The target is an EthD domain-containing protein from a Gammaproteobacteria bacterium.

Target sequence: MAKYLFLAFTNPRSAAQEDEFNQWYTQNHVVDVLNVPGFVSARRFRLAPAQFPLADQAHTLRYLALYEMETDDPAATLREVVARVGTADMQYINAFDMDTLQASLFEEIMPLVQAREVQRPPRT

Starting nanobody, numbered sequentially along the chain: EVQLVESGGGVVQPGGSLRLSCVASRIPYGLAMMAWYRQTPGNQRDWLATILNGPYKDYADSVKGRFTVSRDNAKNTVYLQMNSLRPEDTALYYCRDRLTGYWGQGTLVTVSS

Backbone model:
């Protein structure tokens, strides 16, 4: 099976709802996504204060859910997510800002490499 | 190709009601993530409401309690019931399929005496 990362970039609806958003996401939503066949792991991240200094970057999405996905048919796997969105199998709360959600699927093109496993290339 | 057609706009007095319809065709994911927006001249399109599969609905604070989004899957149609209309609700109203990014052409709502 081919390996993918499914990345969901999200915000809470408001600052007042941010704790509710994070609790629901970690305790409930991650589990609902992992219950879709093909999803194998999940981690969550918050946008860090330190950022790579590129001009004109808008950092408007403050949270990332990172899922590993393994499937022979990624389009079918994602269609199953869509079919569950909003149903009993994947319920949402109003603390989640659905309007600004962005999601991307990335295909693995290099296997995991640990820093200690590689020699530094010669300079020049 | 996805097609979304809004209808039901018109002229209404303050305090009145209108029901907008959005009929979808050739929509590959069904009505799984549909939203309503509105736009006044010189401004961005403002999000108003979202409806997902199942019972989930969400509303912008400016319309919560006055507007209700709903759908009829058999007719492939999403509705926006607008009650207690105010002059500031005057706008061009759009539906959008969030999964394909397609917009309808819009239906004009004018609230004036």
């Amino acid at each position: 099976m081919a390996k993918y990362l499914f990345l969901a970039f999200t915000n809470p609806r408001s600052a007042a709802q941010e704790d509710e958003f994070n609790q629901w996401y970690t305790q409930n939503h991650v589990v609902d996504v992992l219950n879709v066949p093909g999803f194998v792991s999940a981690r969550r991240f918050r946008l860090a204060p330190a950022q790579f200094p590129l001009a004109d970057q808008a950092h408007t999405l403050r949270y990332l859910a990172l899922y590993e996905m393994e499937t022979d048919d990624p389009a079918a796997t994602l269609r199953e997510v869509v079919a569950r969105v909003g149903t009993a199998d994947m319920q949402y709360i109003n603390a989640f800002d659905m309007d600004t959600l962005q999601a991307s699927l990335f295909e693995e093109i290099m296997p995991l490499v640990q820093a200690r496993e590689v020699q530094r290339p010669p300079r020049t | 190709e996805v097609q979304l057609v809004e209808s039901g706009g018109g002229v209404v007095q303050p305090g009145g009601s209108l029901r907008l319809s959005c009929v979808a065709s050739r929509i590959p994911y069904g009505l799984a993530m549909m939203a309503w927006y509105r736009q006044t001249p010189g401004n961005q399109r403002d999000w108003l409401a979202t409806i997902l599969n199942g019972p989930y609905k969400d509303y912008a604070d400016s319309v919560k309690g006055r507007f209700t989004v709903s759908r009829d899957n058999a007719k492939n149609t999403v509705y926006l019931q607008m009650n207690s209309l105010r002059p500031e609700d005057t706008a061009l109203y759009y539906c959008r399929d969030r999964l394909t990014g397609y917009w309808g052409q819009g239906t004009l709502v004018t609230v004036s005496s």

All structures and outcomes here come from computation, not from experiment.

## N53D

The binder's N53, in CDR2, hydrogen-bonds to the backbone of target V82 and V85. Does N53D improve on the starting design, our first reference? No, predicted binding falls sharply. The candidate has no reliable pose, but a likely cause is that aspartate cannot donate hydrogen bonds as asparagine does.

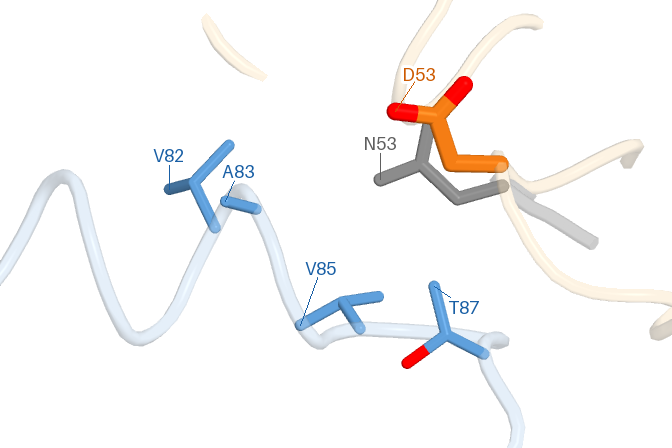
N53D overlaid on the reference pose, with the old side chain gray, the new one orange and target V82, A83, V85 and T87 blue. Only one of the repeated predictions is pictured each time, with dashes for its possible hydrogen bonds; the text goes by what most predictions agree on, which may be fewer bonds.

## D58I

D58, also in CDR2, forms a salt bridge with target R13. Does the D58I candidate hold on more tightly? Seemingly not; its predicted grip loosens. Isoleucine only grazes target R13 and N94. Although the binder's N53 gains a hydrogen bond to the target's A83 backbone, a nonpolar side chain probably suits this polar spot poorly.

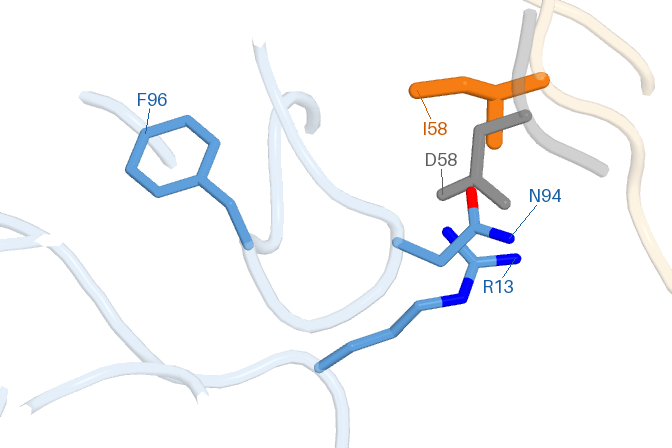
D58I with target R13, N94 and F96.

## R98K

In CDR3, R98 lies against target D99, forms a salt bridge with it and hydrogen-bonds to the backbone of target M98 and D99. Any binding penalty from R98K? Yes, a penalty is predicted. Lysine keeps the salt bridge and the D99 backbone bond but loses the rest, suggesting that arginine's broad, hydrogen-bonding tip offers more than charge.

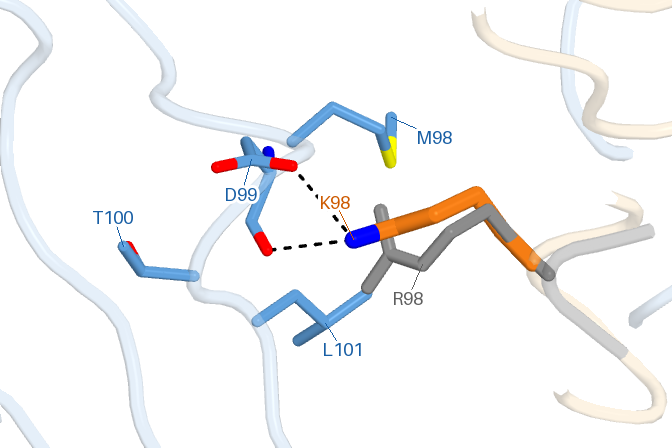
R98K with target M98, D99, T100 and L101.

## Y56L

Y56 in CDR2 rests on the target's loop residues Y92 and I93. Does Y56L make the binder bind better? No, it is predicted to bind worse. No dependable pose emerges, though leucine may be a poor substitute for a flat aromatic ring on this surface.

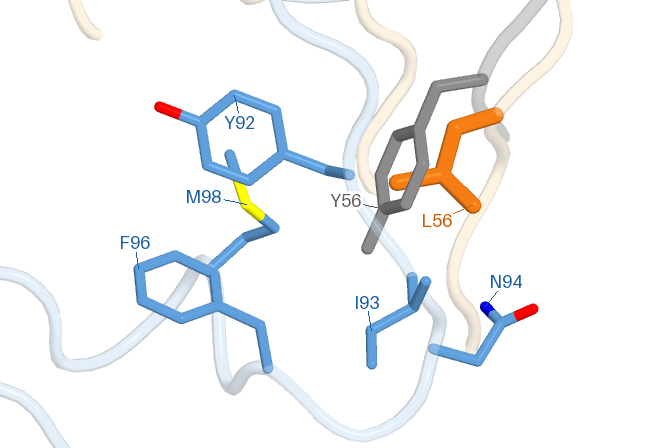
Y56L with target Y92, I93, N94, F96 and M98.

## L99I

The binder's L99, in CDR3, sits against V82 on a target helix. Does L99I tighten the hold? Seemingly not; the modelled grip stays similar, and the reference is unchanged. Isoleucine makes the same contact, so either hydrophobic shape appears to serve.

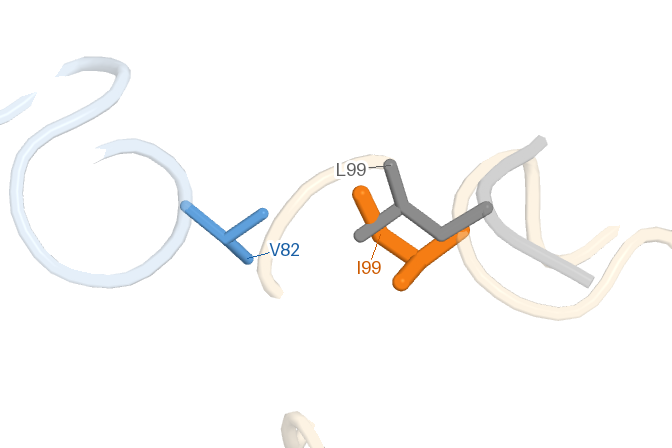
L99I with target V82.

## P55T

P55 in CDR2 just brushes target G86. Is there a cost to P55T? None; it's a predicted bonus, and this candidate becomes the reference.

Threonine hardly touches G86 either, and the new contacts lie elsewhere. The binder's Y37 settles against target D99, its N53 hydrogen-bonds to the A83 backbone, and its D58 to target N94. Removing proline's rigid ring may let the loop seat itself better.

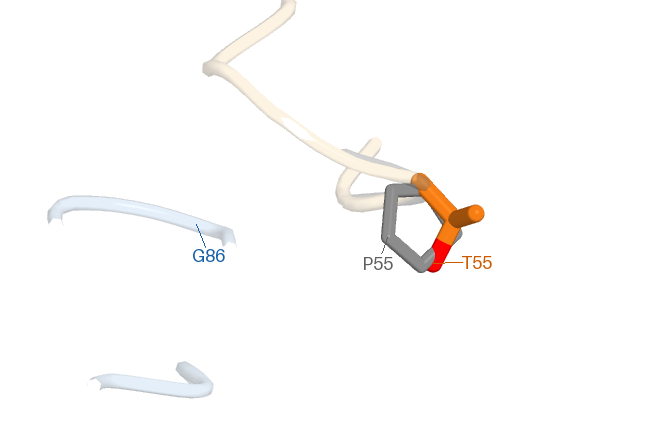
P55T with target G86.

## D58Q

The binder's D58 now has its salt bridge to target R13 and also touches and hydrogen-bonds to N94. Does D58Q improve binding? Yes, predicted binding goes up, and the reference now carries P55T and D58Q.

Glutamine lies against R13 and hydrogen-bonds to the backbone of target F96 and M98. The salt bridge thus appears dispensable when a longer, polar side chain can reach the backbone, making bonds that isoleucine could not offer.

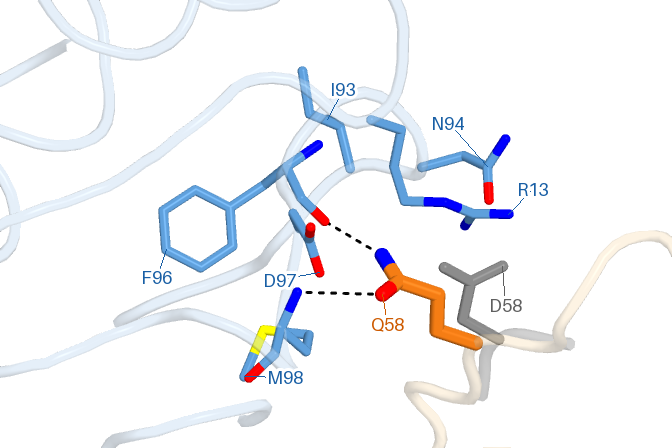
D58Q with target R13, I93, N94, F96, D97 and M98.

## L52W

L52 in CDR2 nestles among target V85, G86, Y92 and M98. Does the L52W candidate grip more tightly? Seemingly not; its predicted grip loosens drastically. The model finds no convincing pose, and tryptophan is probably too bulky for the space leucine fills.

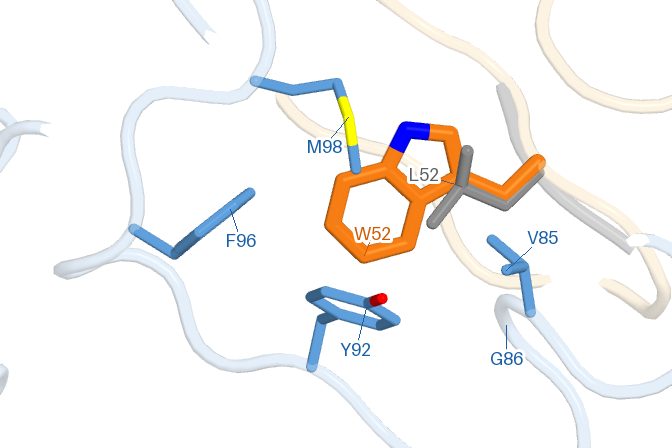
L52W with target V85, G86, Y92, F96 and M98.

## T50K

The binder's T50, in CDR2, leans on target M98. Any penalty from T50K? Yes, a heavy one is predicted. With no trustworthy pose the reason is uncertain, but a long, charged lysine may be hard to fit against methionine.

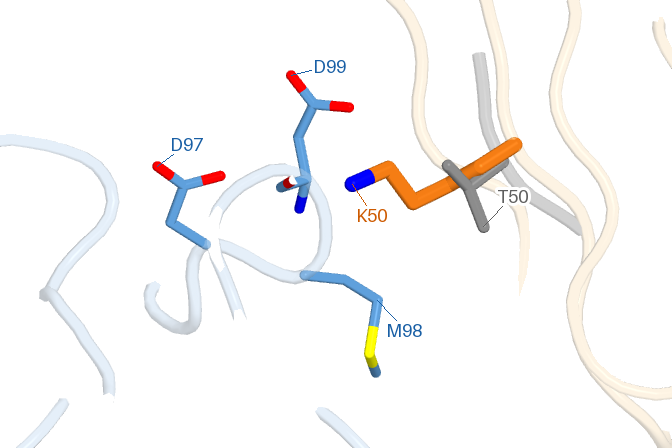
T50K with target D97, M98 and D99.

## N53D on the updated reference

The binder's N53 now hydrogen-bonds to the backbone of target V82, A83 and V85, and its own backbone bonds to that of V85. Does N53D help in this setting? No, predicted binding is again far worse.

Aspartate merely skims target A83, V85, G86 and T87, and the hydrogen bonds are gone. Backbone carbonyls at the end of a helix typically favor donors, so they would likely repel a carboxylate.

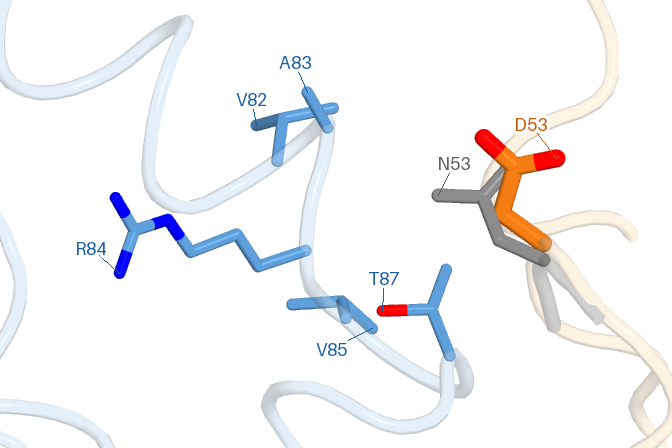
N53D with target V82, A83, R84, V85 and T87.

## L52R

Back at the binder's L52, amid target V85, G86, Y92 and M98, does L52R give a firmer hold? Seemingly not; the computed grip is much looser. No reliable pose results. Arginine would bring both length and charge into a largely nonpolar hollow, which plausibly accommodates neither.

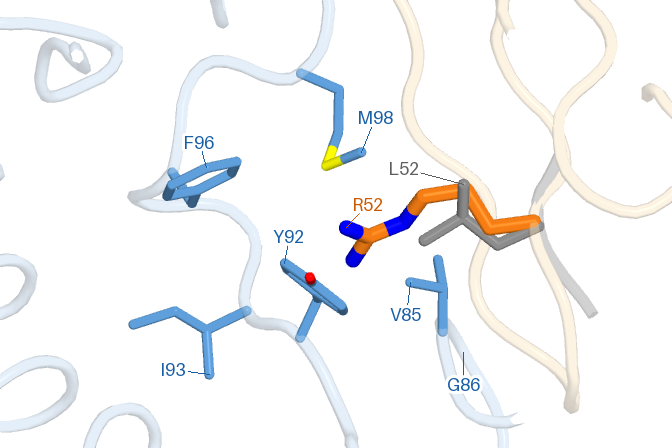
L52R overlaid on the reference pose, with target V85, G86, Y92, I93, F96 and M98.

## G54D

G54 in CDR2 makes only glancing contact with target G86 and T87. Does G54D carry a penalty? Yes, a large one is predicted. The candidate lacks a dependable pose, and such light contacts explain little. The loop may need glycine's flexibility, or there may be no room for a charged side chain.

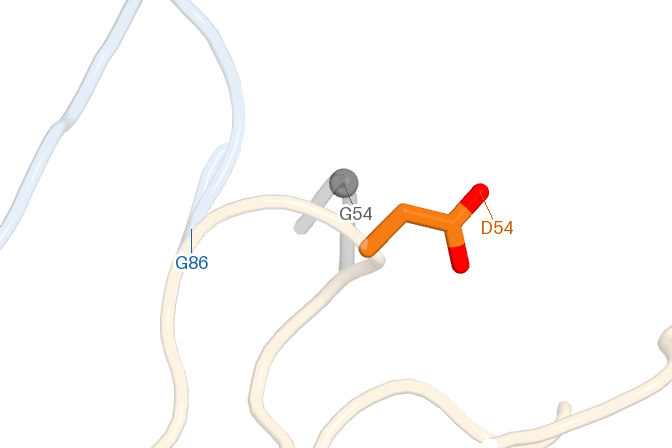
G54D overlaid on the reference pose, with target G86.

## Y59R

Y59 in CDR2 hydrogen-bonds to target R13 through its own backbone. Does Y59R make for better binding? No, it is predicted to bind worse.

The backbone bond survives. Elsewhere, the binder's Y56 gains contact with target M98, while its R98 stops packing against target D99. These shifts don't clearly explain the result, and the effect may be indirect.

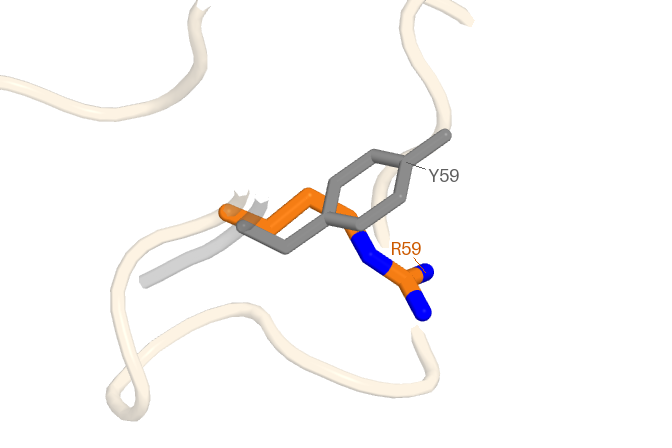
Y59R, with no target residue close enough to be drawn.

## N53G

The binder's N53 ties CDR2 to the backbone of target V82, A83 and V85. Does N53G hold on more tightly? Seemingly not; the predicted grip weakens greatly.

Glycine only brushes target V85 and G86. The binder's Y56 gains contact with target M98 and its Q58 bonds to the N94 backbone, while its R98 no longer packs against D99. Since glycine and aspartate both fare badly, the missing amide is the likely common cause.

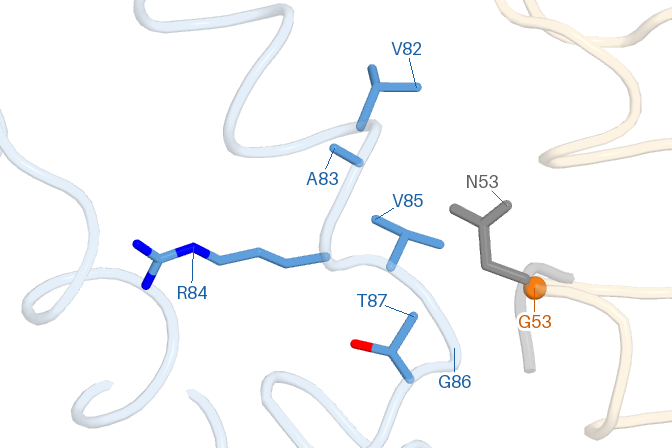
N53G with target V82, A83, R84, V85, G86 and T87.

## R98N

In this reference, the binder's R98 packs and forms a salt bridge with target D99, and hydrogen-bonds to the backbone of M98, D99 and L101. Any cost from R98N? Yes, the prediction shows a penalty. Asparagine makes no lasting contact with the target. Taken with lysine, this suggests the site uses arginine's reach, charge and hydrogen bonding together.

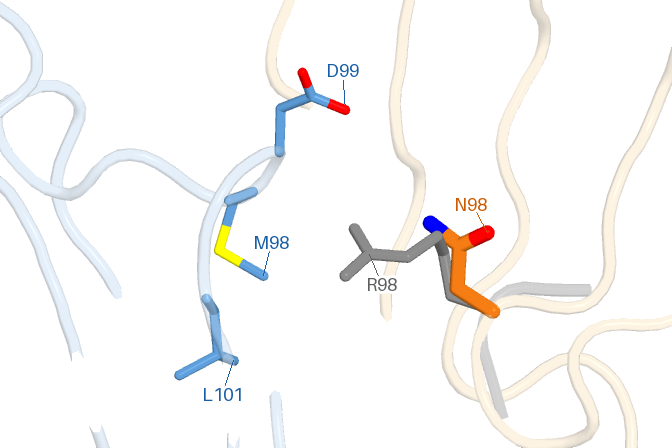
R98N with target M98, D99 and L101.

## L52I

The binder's L52 touches target V85, G86, Y92 and M98, and L52I only shifts the branch point of its side chain. Does binding improve? No, it is predicted to drop steeply.

Isoleucine keeps V85 and M98 but loses G86 and Y92. The binder's Y29 also leaves target V82, its T50 leaves M98, and its N53 loses the backbone-to-backbone bond with V85. New contacts from binder T55 to the G86 backbone and from Y56 to M98 apparently don't compensate. With tryptophan and arginine also disfavored, this hollow seems to select for leucine's particular shape.

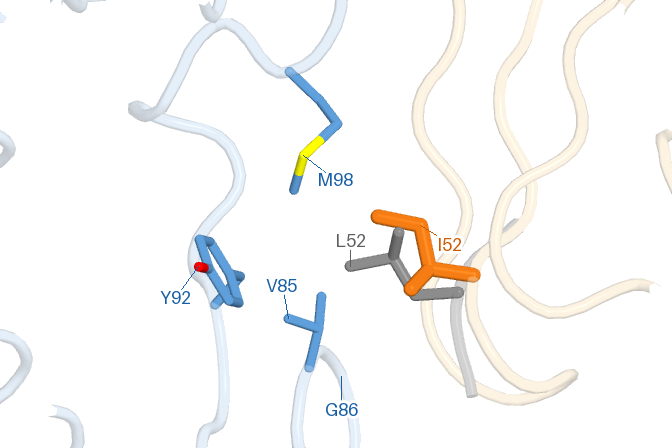
L52I with target V85, G86, Y92 and M98.

## Y56F

The binder's Y56 rests on target Y92 and I93, and in this reference also hydrogen-bonds to the backbone of I93 and N94. Does Y56F tighten the hold? Seemingly yes; predicted binding improves, and this candidate becomes the reference.

Phenylalanine keeps the packing and gives up the hydrogen bonds. The binder's Q58 picks up a bond to the N94 backbone, while its N53 loses the backbone-to-backbone bond with V85. Given the leucine result, the ring is probably what counts, and dropping the hydroxyl may free N94 for Q58.

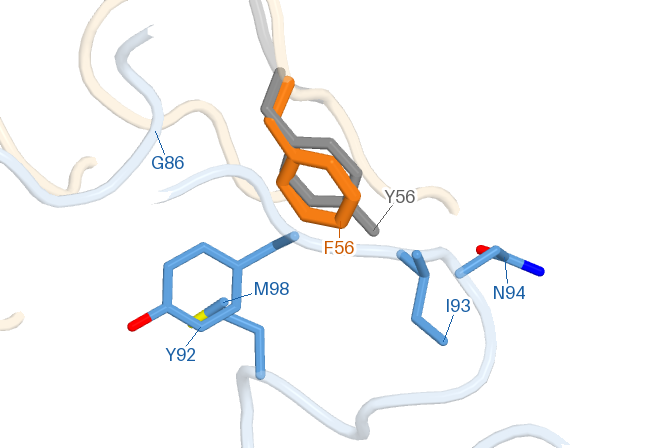
Y56F with target G86, Y92, I93, N94 and M98.

## What this target wants

The best design carries P55T, Y56F and D58Q. It is predicted to bind far better than the start, with a confidently modelled interface.

Final sequence: EVQLVESGGGVVQPGGSLRLSCVASRIPYGLAMMAWYRQTPGNQRDWLATILNGTFKQYADSVKGRFTVSRDNAKNTVYLQMNSLRPEDTALYYCRDRLTGYWGQGTLVTVSS

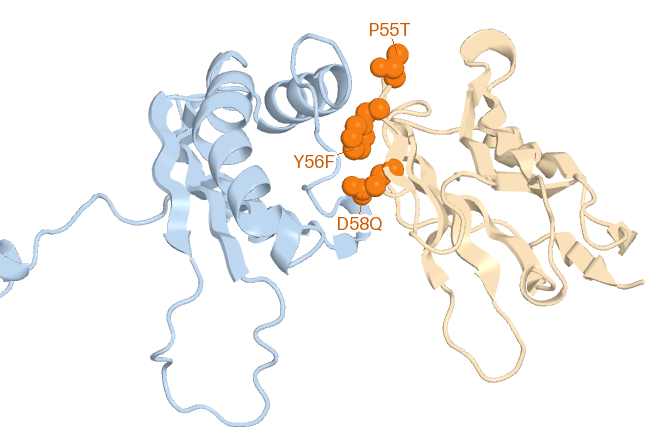
The final complex, with the target pale blue, the binder pale orange and the side chains that differ from the start as orange spheres.

The predictions favor a CDR2 that combines snug nonpolar packing with hydrogen bonds to the target's backbone. That means leucine at binder position 52 against target V85, G86, Y92 and M98, and an aromatic ring at 56, preferably phenylalanine, on Y92 and I93. It also means neutral amides: asparagine at 53 for the backbone of V82, A83 and V85, and glutamine at 58 for that of N94, F96 and M98. Threonine is preferred to proline at 55.

In CDR3, the models favor arginine at 98, facing target D99, and accept leucine or isoleucine at 99 against V82. The binder's Y29, M33, Y37, W47 and D61 also contact the target, but no edit tests them.

The predictions argue most strongly against reshaping L52, removing the amide of N53, or putting lysine at 50 or aspartate at 54. Smaller penalties attach to shortening R98, to leucine at 56, to isoleucine at 58 and to arginine in place of Y59.